Interviewer: The target is a HEPN domain-containing protein from Enterobacterales: MPVTSTDFIELAKFCASRKDEIGYRNAVARAYYGAYHHVLPHLKQGPKDNHQGLIDYLTTMAWRDDAEPYPKKTLIGLGIALQSLKDQRIISDYKLEATISELDSQVAIKTAEKLLNRCAEMVKTKAS

The starting minibinder is: DEEDNFSEEQIDLILKFLYKNDGFRSLYIRLLSVVDDERIRKFILEILEQMGFGAIEKDGKIEDDSPDPEKDKKIIEKQYKELLEELKKQ

Structure prediction before any mutation:
């Protein structure tokens, strides 16, 4: 059975429930990947295998010239949310001297959940 | 009714301003202390709301973790004045 983007979010919550540093770091990472894999299939265009490229597409190109059928602020917001999550994931994966707090993990999970809700909302509003 | 208050050129300028400052959590706090134009503030906050900061801020305080918050604030103030000047040209 394959996995879904939501499975990543649920694993993020499980990791954060450990209440320790490695749990928080993994919660951040799973939240990012859940958000990334959720946004990607909603888009008609843009890079499919370049994480930073997708973020840049959302913030600079996706909302121009009817490239995507979604509201401008939603597309920009998706890109900014993904950038924030990716930046935190890089810290969590590579910066062993940094501290990733419970708050950081909850922000990451909440950001991913809001992003999923925004995707559901933007699909509903594109029908005209 | 008023989903697009800014032109594409103006949006580019606002996004350039946002991307000059890394670390959006710290930027959110510093932006609330600097950006006073209500239209620009609303545009930025609507985008940043998707990052979850507003929902967590009420129960747990999001703090500015900059080593030198006064220096960072002055940099953002200068960049914001530059943004306002560029927007007037549009």
């Amino acid at each position: 059975m394959p996995v879904t983007s939501t499975d990543f979010i649920e694993l993020a919550k499980f990791c954060a429930s450990r209440k320790d540093e490695i749990g928080y770091r993994n919660a951040v990472a799973r939240a990012y990947y859940g958000a990334y894999h959720h946004v990607l299939p909603h888009l008609k265009q843009g890079p499919k295998d370049n994480h930073q490229g997708l973020i840049d597409y959302l913030t600079t190109m996706a909302w121009r010239d009817d490239a995507e059928p979604y509201p401008k602020k939603t597309l920009i917001g998706l890109g900014i949310a993904l950038q924030s999550l990716k930046d935190q994931r890089i810290i969590s994966d590579y910066k062993l001297e940094a501290t990733i707090s419970e708050l950081d993990s909850q922000v990451a999970i909440k950001t991913a959940e809001k992003l999923l809700n925004r995707c559901a909302e933007m699909v509903k509003t594109k029908a005209s | 009714d008023e989903e697009d208050n800014f032109s594409e050129e103006q949006i580019d300028l606002i996004l350039k301003f946002l991307y000059k400052n890394d670390g959006f959590r710290s930027l959110y706090i510093r932006l609330l202390s600097v950006v006073d134009d209500e239209r620009i503030r609303k545009f930025i906050l609507e985008i940043l709301e998707q990052m979850g900061f507003g929902a967590i801020e009420k129960d747990g305080k999001i703090e500015d973790d900059s080593p030198d918050p006064e220096k960072d604030k002055k940099i953002i103030e200068k960049q914001y004045k530059e943004l306002l000047e560029e927007l007037k040209k549009q």

Designer: All structures and binding effects here are computed by a model rather than measured.

Interviewer: What do the binder changes Asp4His, Glu49Gln, Met51Leu and Gly52Met do?

Designer: Glu49 and Met51 make backbone hydrogen bonds to target Lys114 and Thr111, and Met51 rests against target Ile80. Asp4 and Gly52 only graze the target. The predicted loss is large. No reliable pose emerges, though replacing the flexible glycine may strain its loop.

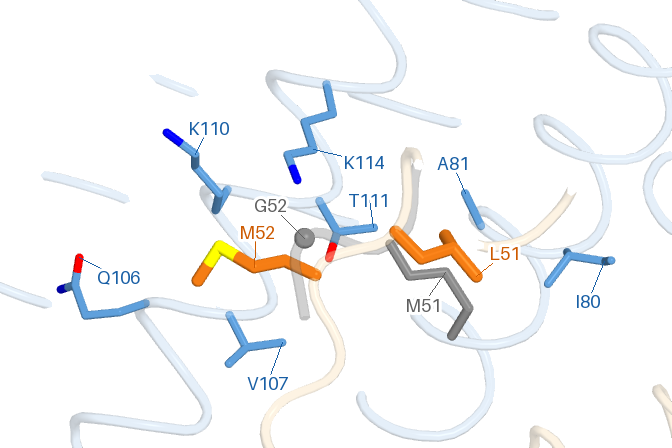
Met51Leu and Gly52Met, with old side chains gray, new ones orange, and target residues including Ile80 and Thr111 blue. Only one of the repeated predictions is pictured each time, with dashes for its possible hydrogen bonds; a bond that most other predictions lack is treated as absent in the text.

Interviewer: And Asp4Leu, Leu15Glu, Gly52Arg and Phe53Asn?

Designer: Only Leu15, in the first helix, has a firm contact, with target Ile76. This design ranks far below the start and cannot be placed confidently. A charge facing hydrophobic Ile76 is one possible cause.

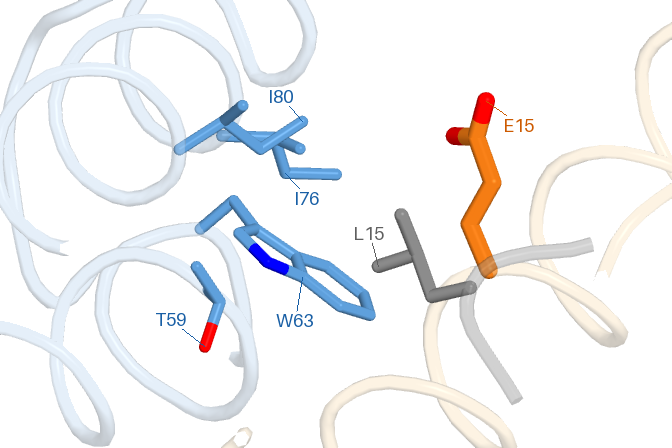
Leu15Glu near target Thr59, Ile76 and Ile80.

Interviewer: What about Leu15Val with Tyr19Arg?

Designer: Leu15 touches target Ile76, and Tyr19, a helical turn away, target Thr59. The pair brings a large predicted gain and becomes the working design. Val15 touches both those residues, while Arg19 forms a salt bridge with target Asp56 and hydrogen bonds with target Thr59 and Gln83. That polar network probably contributes, and valine may fit better too.

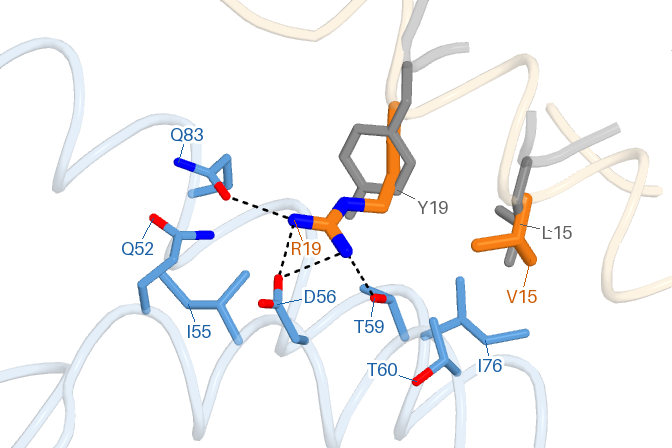
Tyr19Arg and Leu15Val with target Asp56, Thr59, Ile76 and Gln83.

Interviewer: How do Val15Leu and Phe53Arg fare?

Designer: Val15 meets target Thr59 and Ile76, and the loop residue Phe53 now lies against target Ile80, Ala81 and Ser84. The changes are expected to hurt greatly, leaving no dependable pose. Leucine may crowd its site, or arginine may suit that largely nonpolar patch poorly.

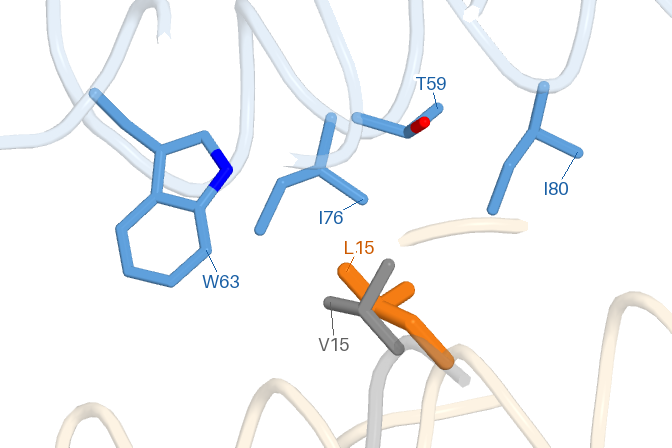
Val15Leu beside target Thr59 and Ile76.

Interviewer: And Val15Met with Gly52Tyr?

Designer: Val15 has those same partners, and Gly52 brushes target Lys114. The design ranks far lower. Met15 adds target Ile80 and Tyr52 reaches target Thr111, but binder Glu8 loses a salt bridge to target Lys72. The added bulk may shift the first helix.

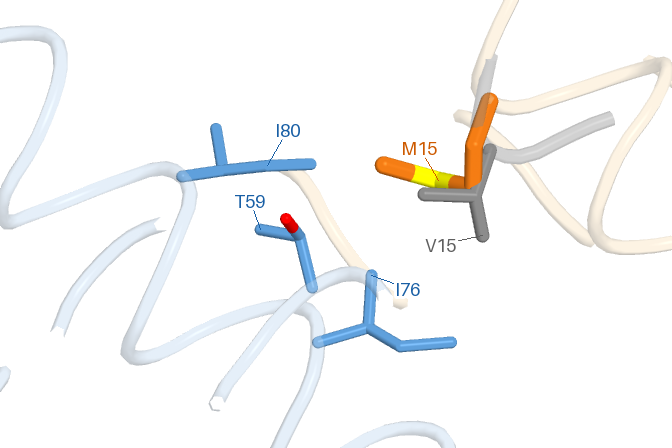
Val15Met with target Thr59, Ile76 and Ile80.

Interviewer: What happens with Asp22Arg and Leu48Glu?

Designer: Asp22, in a loop, sits near the similarly negative target Asp87, while Leu48 has no lasting contact. This is expected to help, and both changes join the working design. Arg22 bridges to target Asp87 and leans on target Gln83. Since Glu48 also lacks a partner, turning repulsion into attraction is the likely reason.

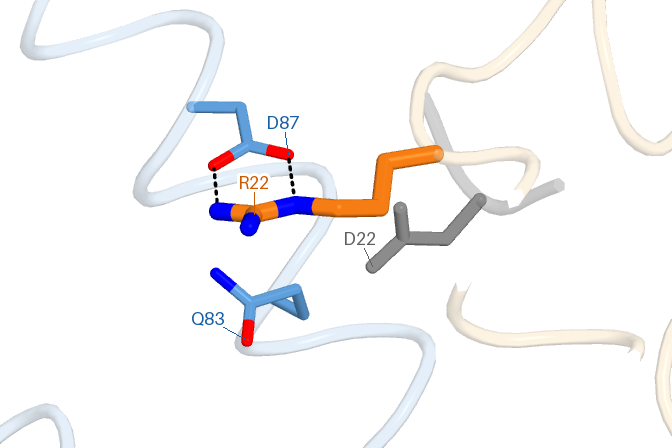
Asp22Arg beside target Gln83 and Asp87.

Interviewer: How about Glu8Met, Glu46Gln, Met51Gln and Gly52Tyr?

Designer: Glu8 pairs with target Arg64 and Lys72, and Glu46 with target Lys73. Met51 covers target Ile80 and Ala81, and Gly52 hardly touches. The result is a predicted loss. Those salt bridges vanish and Gln51 keeps only Ala81, either of which could matter.

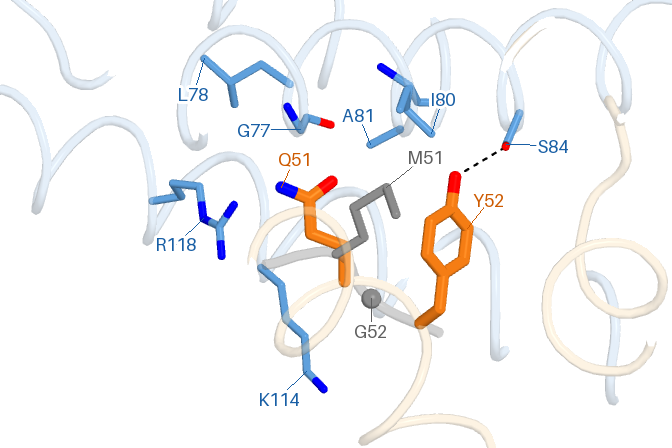
Met51Gln and Gly52Tyr near target Ile80, Ala81 and Lys114.

Interviewer: And Arg22Lys, Ile47Leu, Gln50Leu and Met51Leu?

Designer: In that order, the old residues touch the target at Gln83 and Asp87; Ile76, Gly77 and Ile80; Arg118; and Ile80 and Ala81. The design ranks lower. Lys22 keeps only the salt bridge, and neither Leu47 nor Leu51 reaches Ile80, suggesting that shape matters even between similar side chains.

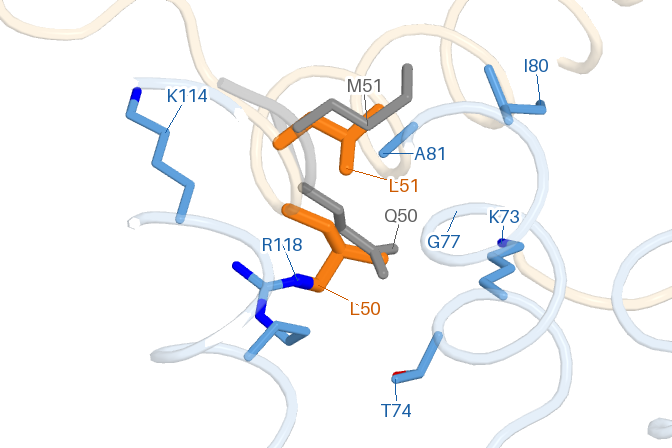
Gln50Leu and Met51Leu with target Ile80, Ala81 and Arg118.

Interviewer: What do Glu2Lys and Arg19Tyr do?

Designer: Glu2 has no steady partner, while Arg19 engages target Asp56, Thr59 and Gln83. They are expected to hurt. Tyr19 hydrogen-bonds to target Gln52 and Gln83, which apparently cannot replace the salt bridge.

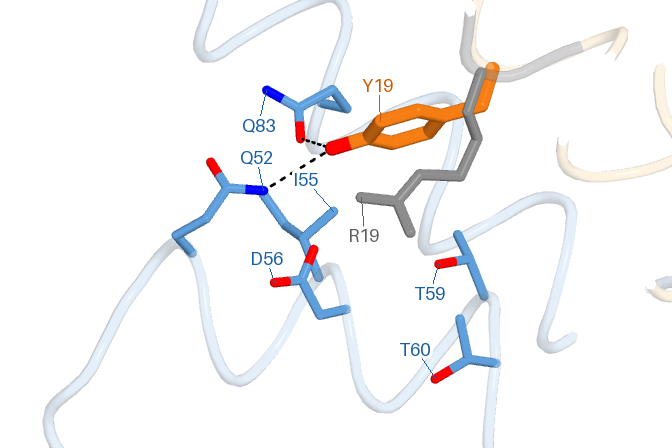
Arg19Tyr among target Gln52, Asp56 and Gln83.

Interviewer: What about Glu8Asp, Asp12Lys, Glu46Phe and Glu49His?

Designer: The first three acids pair with the target's basic Arg64, Lys72 and Lys73, and Glu49 has its backbone bond to target Lys114. A loss is predicted. Of those bonds, only Asp8's bridge to Lys72 survives. Removing negative charge opposite a positive surface is probably costly.

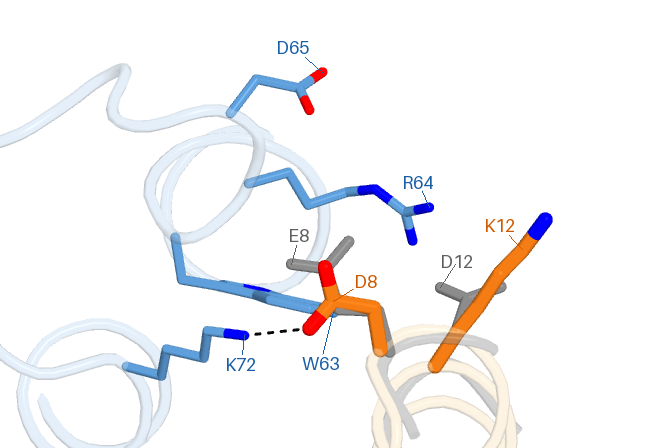
Glu8Asp and Asp12Lys with target Trp63, Arg64 and Lys72.

Interviewer: And Glu8Met, Gln50Tyr, Met51Tyr and Phe53Leu?

Designer: Glu8 holds its salt bridges, Gln50 touches target Arg118, Met51 touches target Ile80 and Ala81, and Phe53 now lacks a steady contact. This ranks lower. The tyrosines add hydrogen bonds to target Thr74 and Lys114, but losing the charge at binder position 8 may outweigh them.

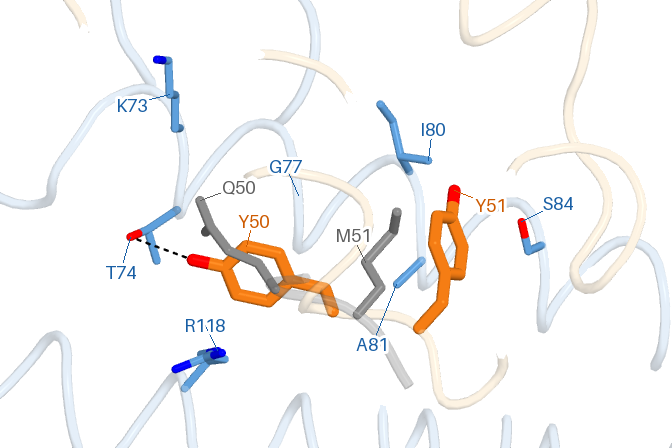
Gln50Tyr and Met51Tyr near target Thr74, Ile80 and Arg118.

Interviewer: How does Glu2Arg with Arg19Glu compare?

Designer: Glu2 is unengaged, and Arg19 pairs with target Asp56. It is a predicted loss. Glu19 retains just a hydrogen bond to target Thr59, and its reversed charge probably suits Asp56 poorly.

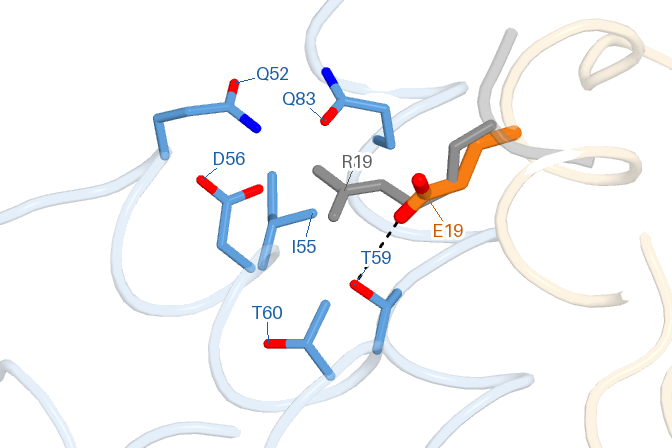
Arg19Glu beside target Asp56 and Thr59.

Interviewer: What of Glu8Phe and Glu46Ala?

Designer: Between them, these glutamates bridge to target Arg64, Lys72 and Lys73. The design ranks much lower. Phe8 lies against target Trp63 and Arg64, and Ala46 against Lys73, but nonpolar contact seems a poor substitute for charge pairing.

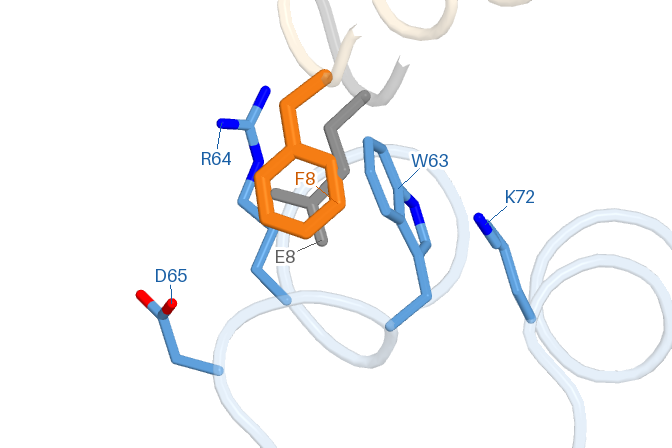
Glu8Phe with target Trp63, Arg64 and Lys72.

Interviewer: And Glu8Tyr, Phe24Val, Glu49Gln and Gln50Tyr?

Designer: Phe24 reaches from a loop to target Ser84, Leu85, Val107 and Thr111. The others meet target Arg64, Lys72, Lys114 and Arg118. The set is expected to hurt. Tyr50 gains target Thr74, but Val24 touches only target Ser84 and Gln88, Tyr8 forms no salt bridges, and Gln49 loses the backbone bond. The cost may be shared.

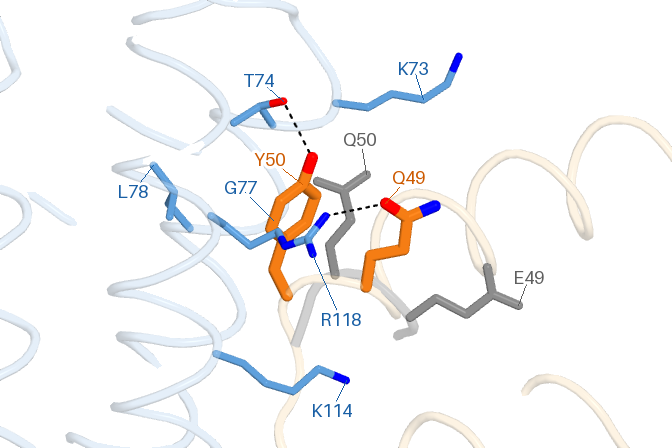
Gln50Tyr and Glu49Gln near target Thr74, Lys114 and Arg118.

Interviewer: What happens with Val15Ala and Phe24Met?

Designer: Val15 spans target Thr59 and Ile76, and Phe24 occupies the patch just described. The prediction is a loss. Ala15 gives up Thr59, perhaps being too short, and Met24 trades target Thr111 for Gln88.

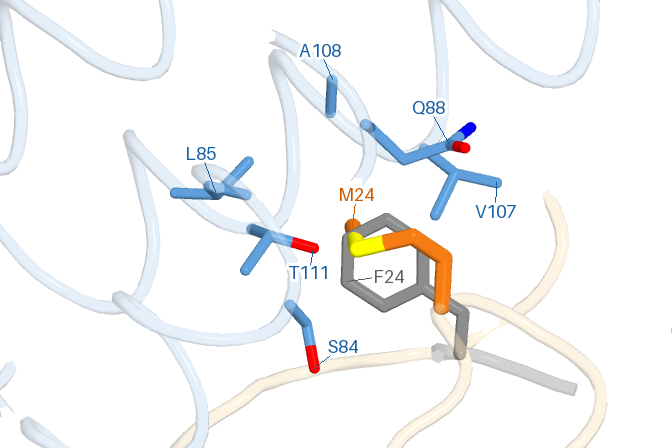
Phe24Met among target Ser84, Gln88, Val107 and Thr111.

Interviewer: How about Phe24His with Met51Ile?

Designer: Phe24 sits in that same patch, and Met51 on target Ile80 and Ala81. This ranks below the working design. His24 keeps only target Val107, and Ile51 moves to target Gly77, Leu78 and Arg118. Reduced hydrophobic coverage is a plausible cause.

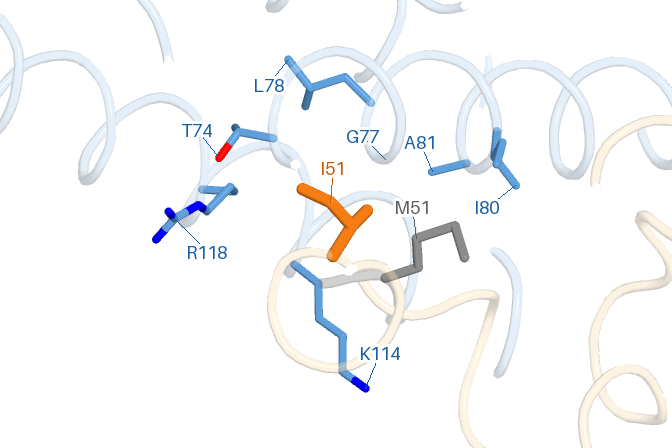
Met51Ile with target Gly77, Leu78, Ile80 and Arg118.

Interviewer: And Phe43Lys with Ile62Ala?

Designer: Phe43, in the third helix, rests on target Lys73, and the loop residue Ile62 on target Leu103. A large predicted loss follows, with no trustworthy pose. The new lysine may repel Lys73, and both changes remove hydrophobic bulk.

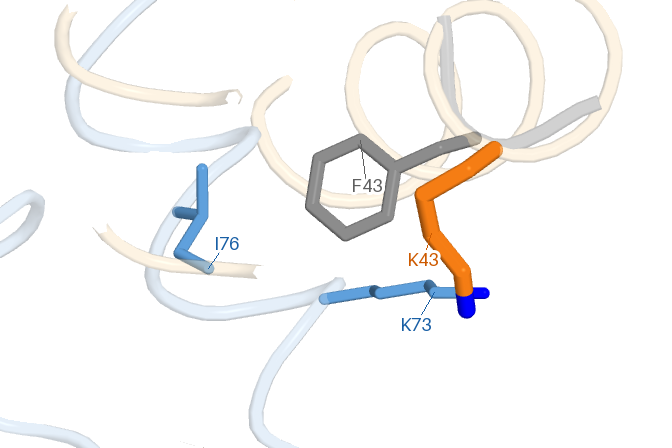
Phe43Lys laid onto the earlier design's pose, beside target Lys73 and Ile76.

Interviewer: What do Arg19Ala, Phe24Leu, Phe43Gln and Gly52Tyr do?

Designer: The first three have partners including target Asp56, Val107 and Lys73, respectively, while Gly52 skims the surface. They are expected to hurt badly. The placement is too uncertain to read contacts, but disturbing several anchors together may explain it.

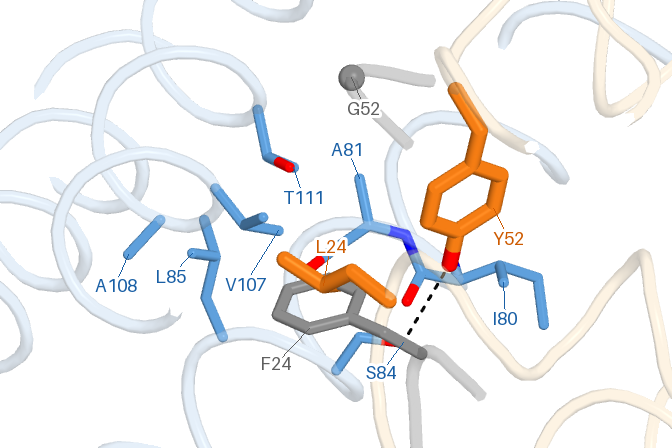
Phe24Leu and Gly52Tyr near target Ser84, Val107 and Thr111.

Interviewer: What about Glu8Asp, Phe24Lys, Glu48Leu and Glu77Gln?

Designer: Glu8 bridges to target Arg64 and Lys72, and Phe24 contacts target Ser84, Leu85, Val107 and Thr111. Glu48 and Glu77 have no steady partners. This ranks higher and becomes the working design. Asp8 keeps the Lys72 bridge, and Lys24 takes over a salt bridge to target Asp104 from binder Arg25. That pairing may help, but the contacts do not clearly explain the gain, and no change is isolated.

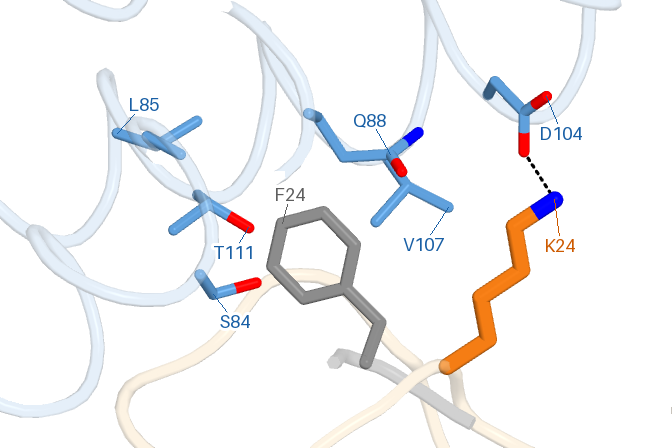
Phe24Lys with target Ser84, Asp104 and Val107.

Interviewer: Which design ranks highest overall?

Designer: That one, with a large predicted gain over the start. It carries Glu8Asp, Leu15Val, Tyr19Arg, Asp22Arg, Phe24Lys and Glu77Gln, with position 48 back to leucine: DEEDNFSDEQIDLIVKFLRKNRGKRSLYIRLLSVVDDERIRKFILEILEQMGFGAIEKDGKIEDDSPDPEKDKKIIQKQYKELLEELKKQ

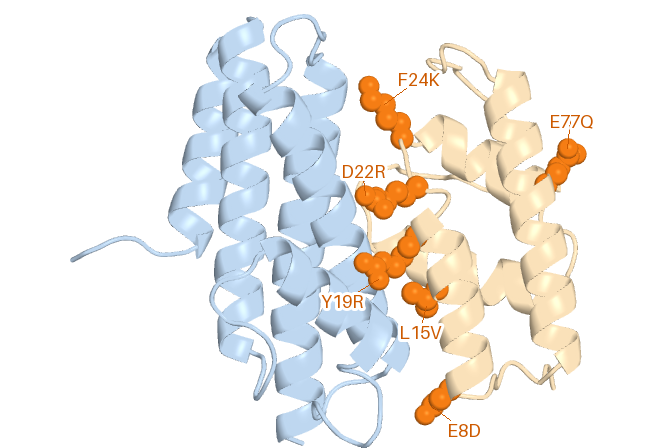
The final complex, target pale blue and binder pale orange, with side chains that differ from the start as orange spheres.

Interviewer: So what does this target want from a binder?

Designer: The predictions favor complementary charges around a hydrophobic center. Binder Arg19, Arg22 and Lys24 face target Asp56, Asp87 and Asp104, while acids at binder positions 8 and 46 meet target Lys72 and Lys73. Between them, binder Val15, Ile47 and Met51 cover target Ile76 and Ile80, with binder Phe43 against Lys73 and a small glycine at binder position 52.

Designs rank lower when they strip those acids, replace Arg19, resize Val15, swap Met51 or Phe43, or enlarge Gly52. Those changes always come in combinations, so each is a tentative thing to avoid.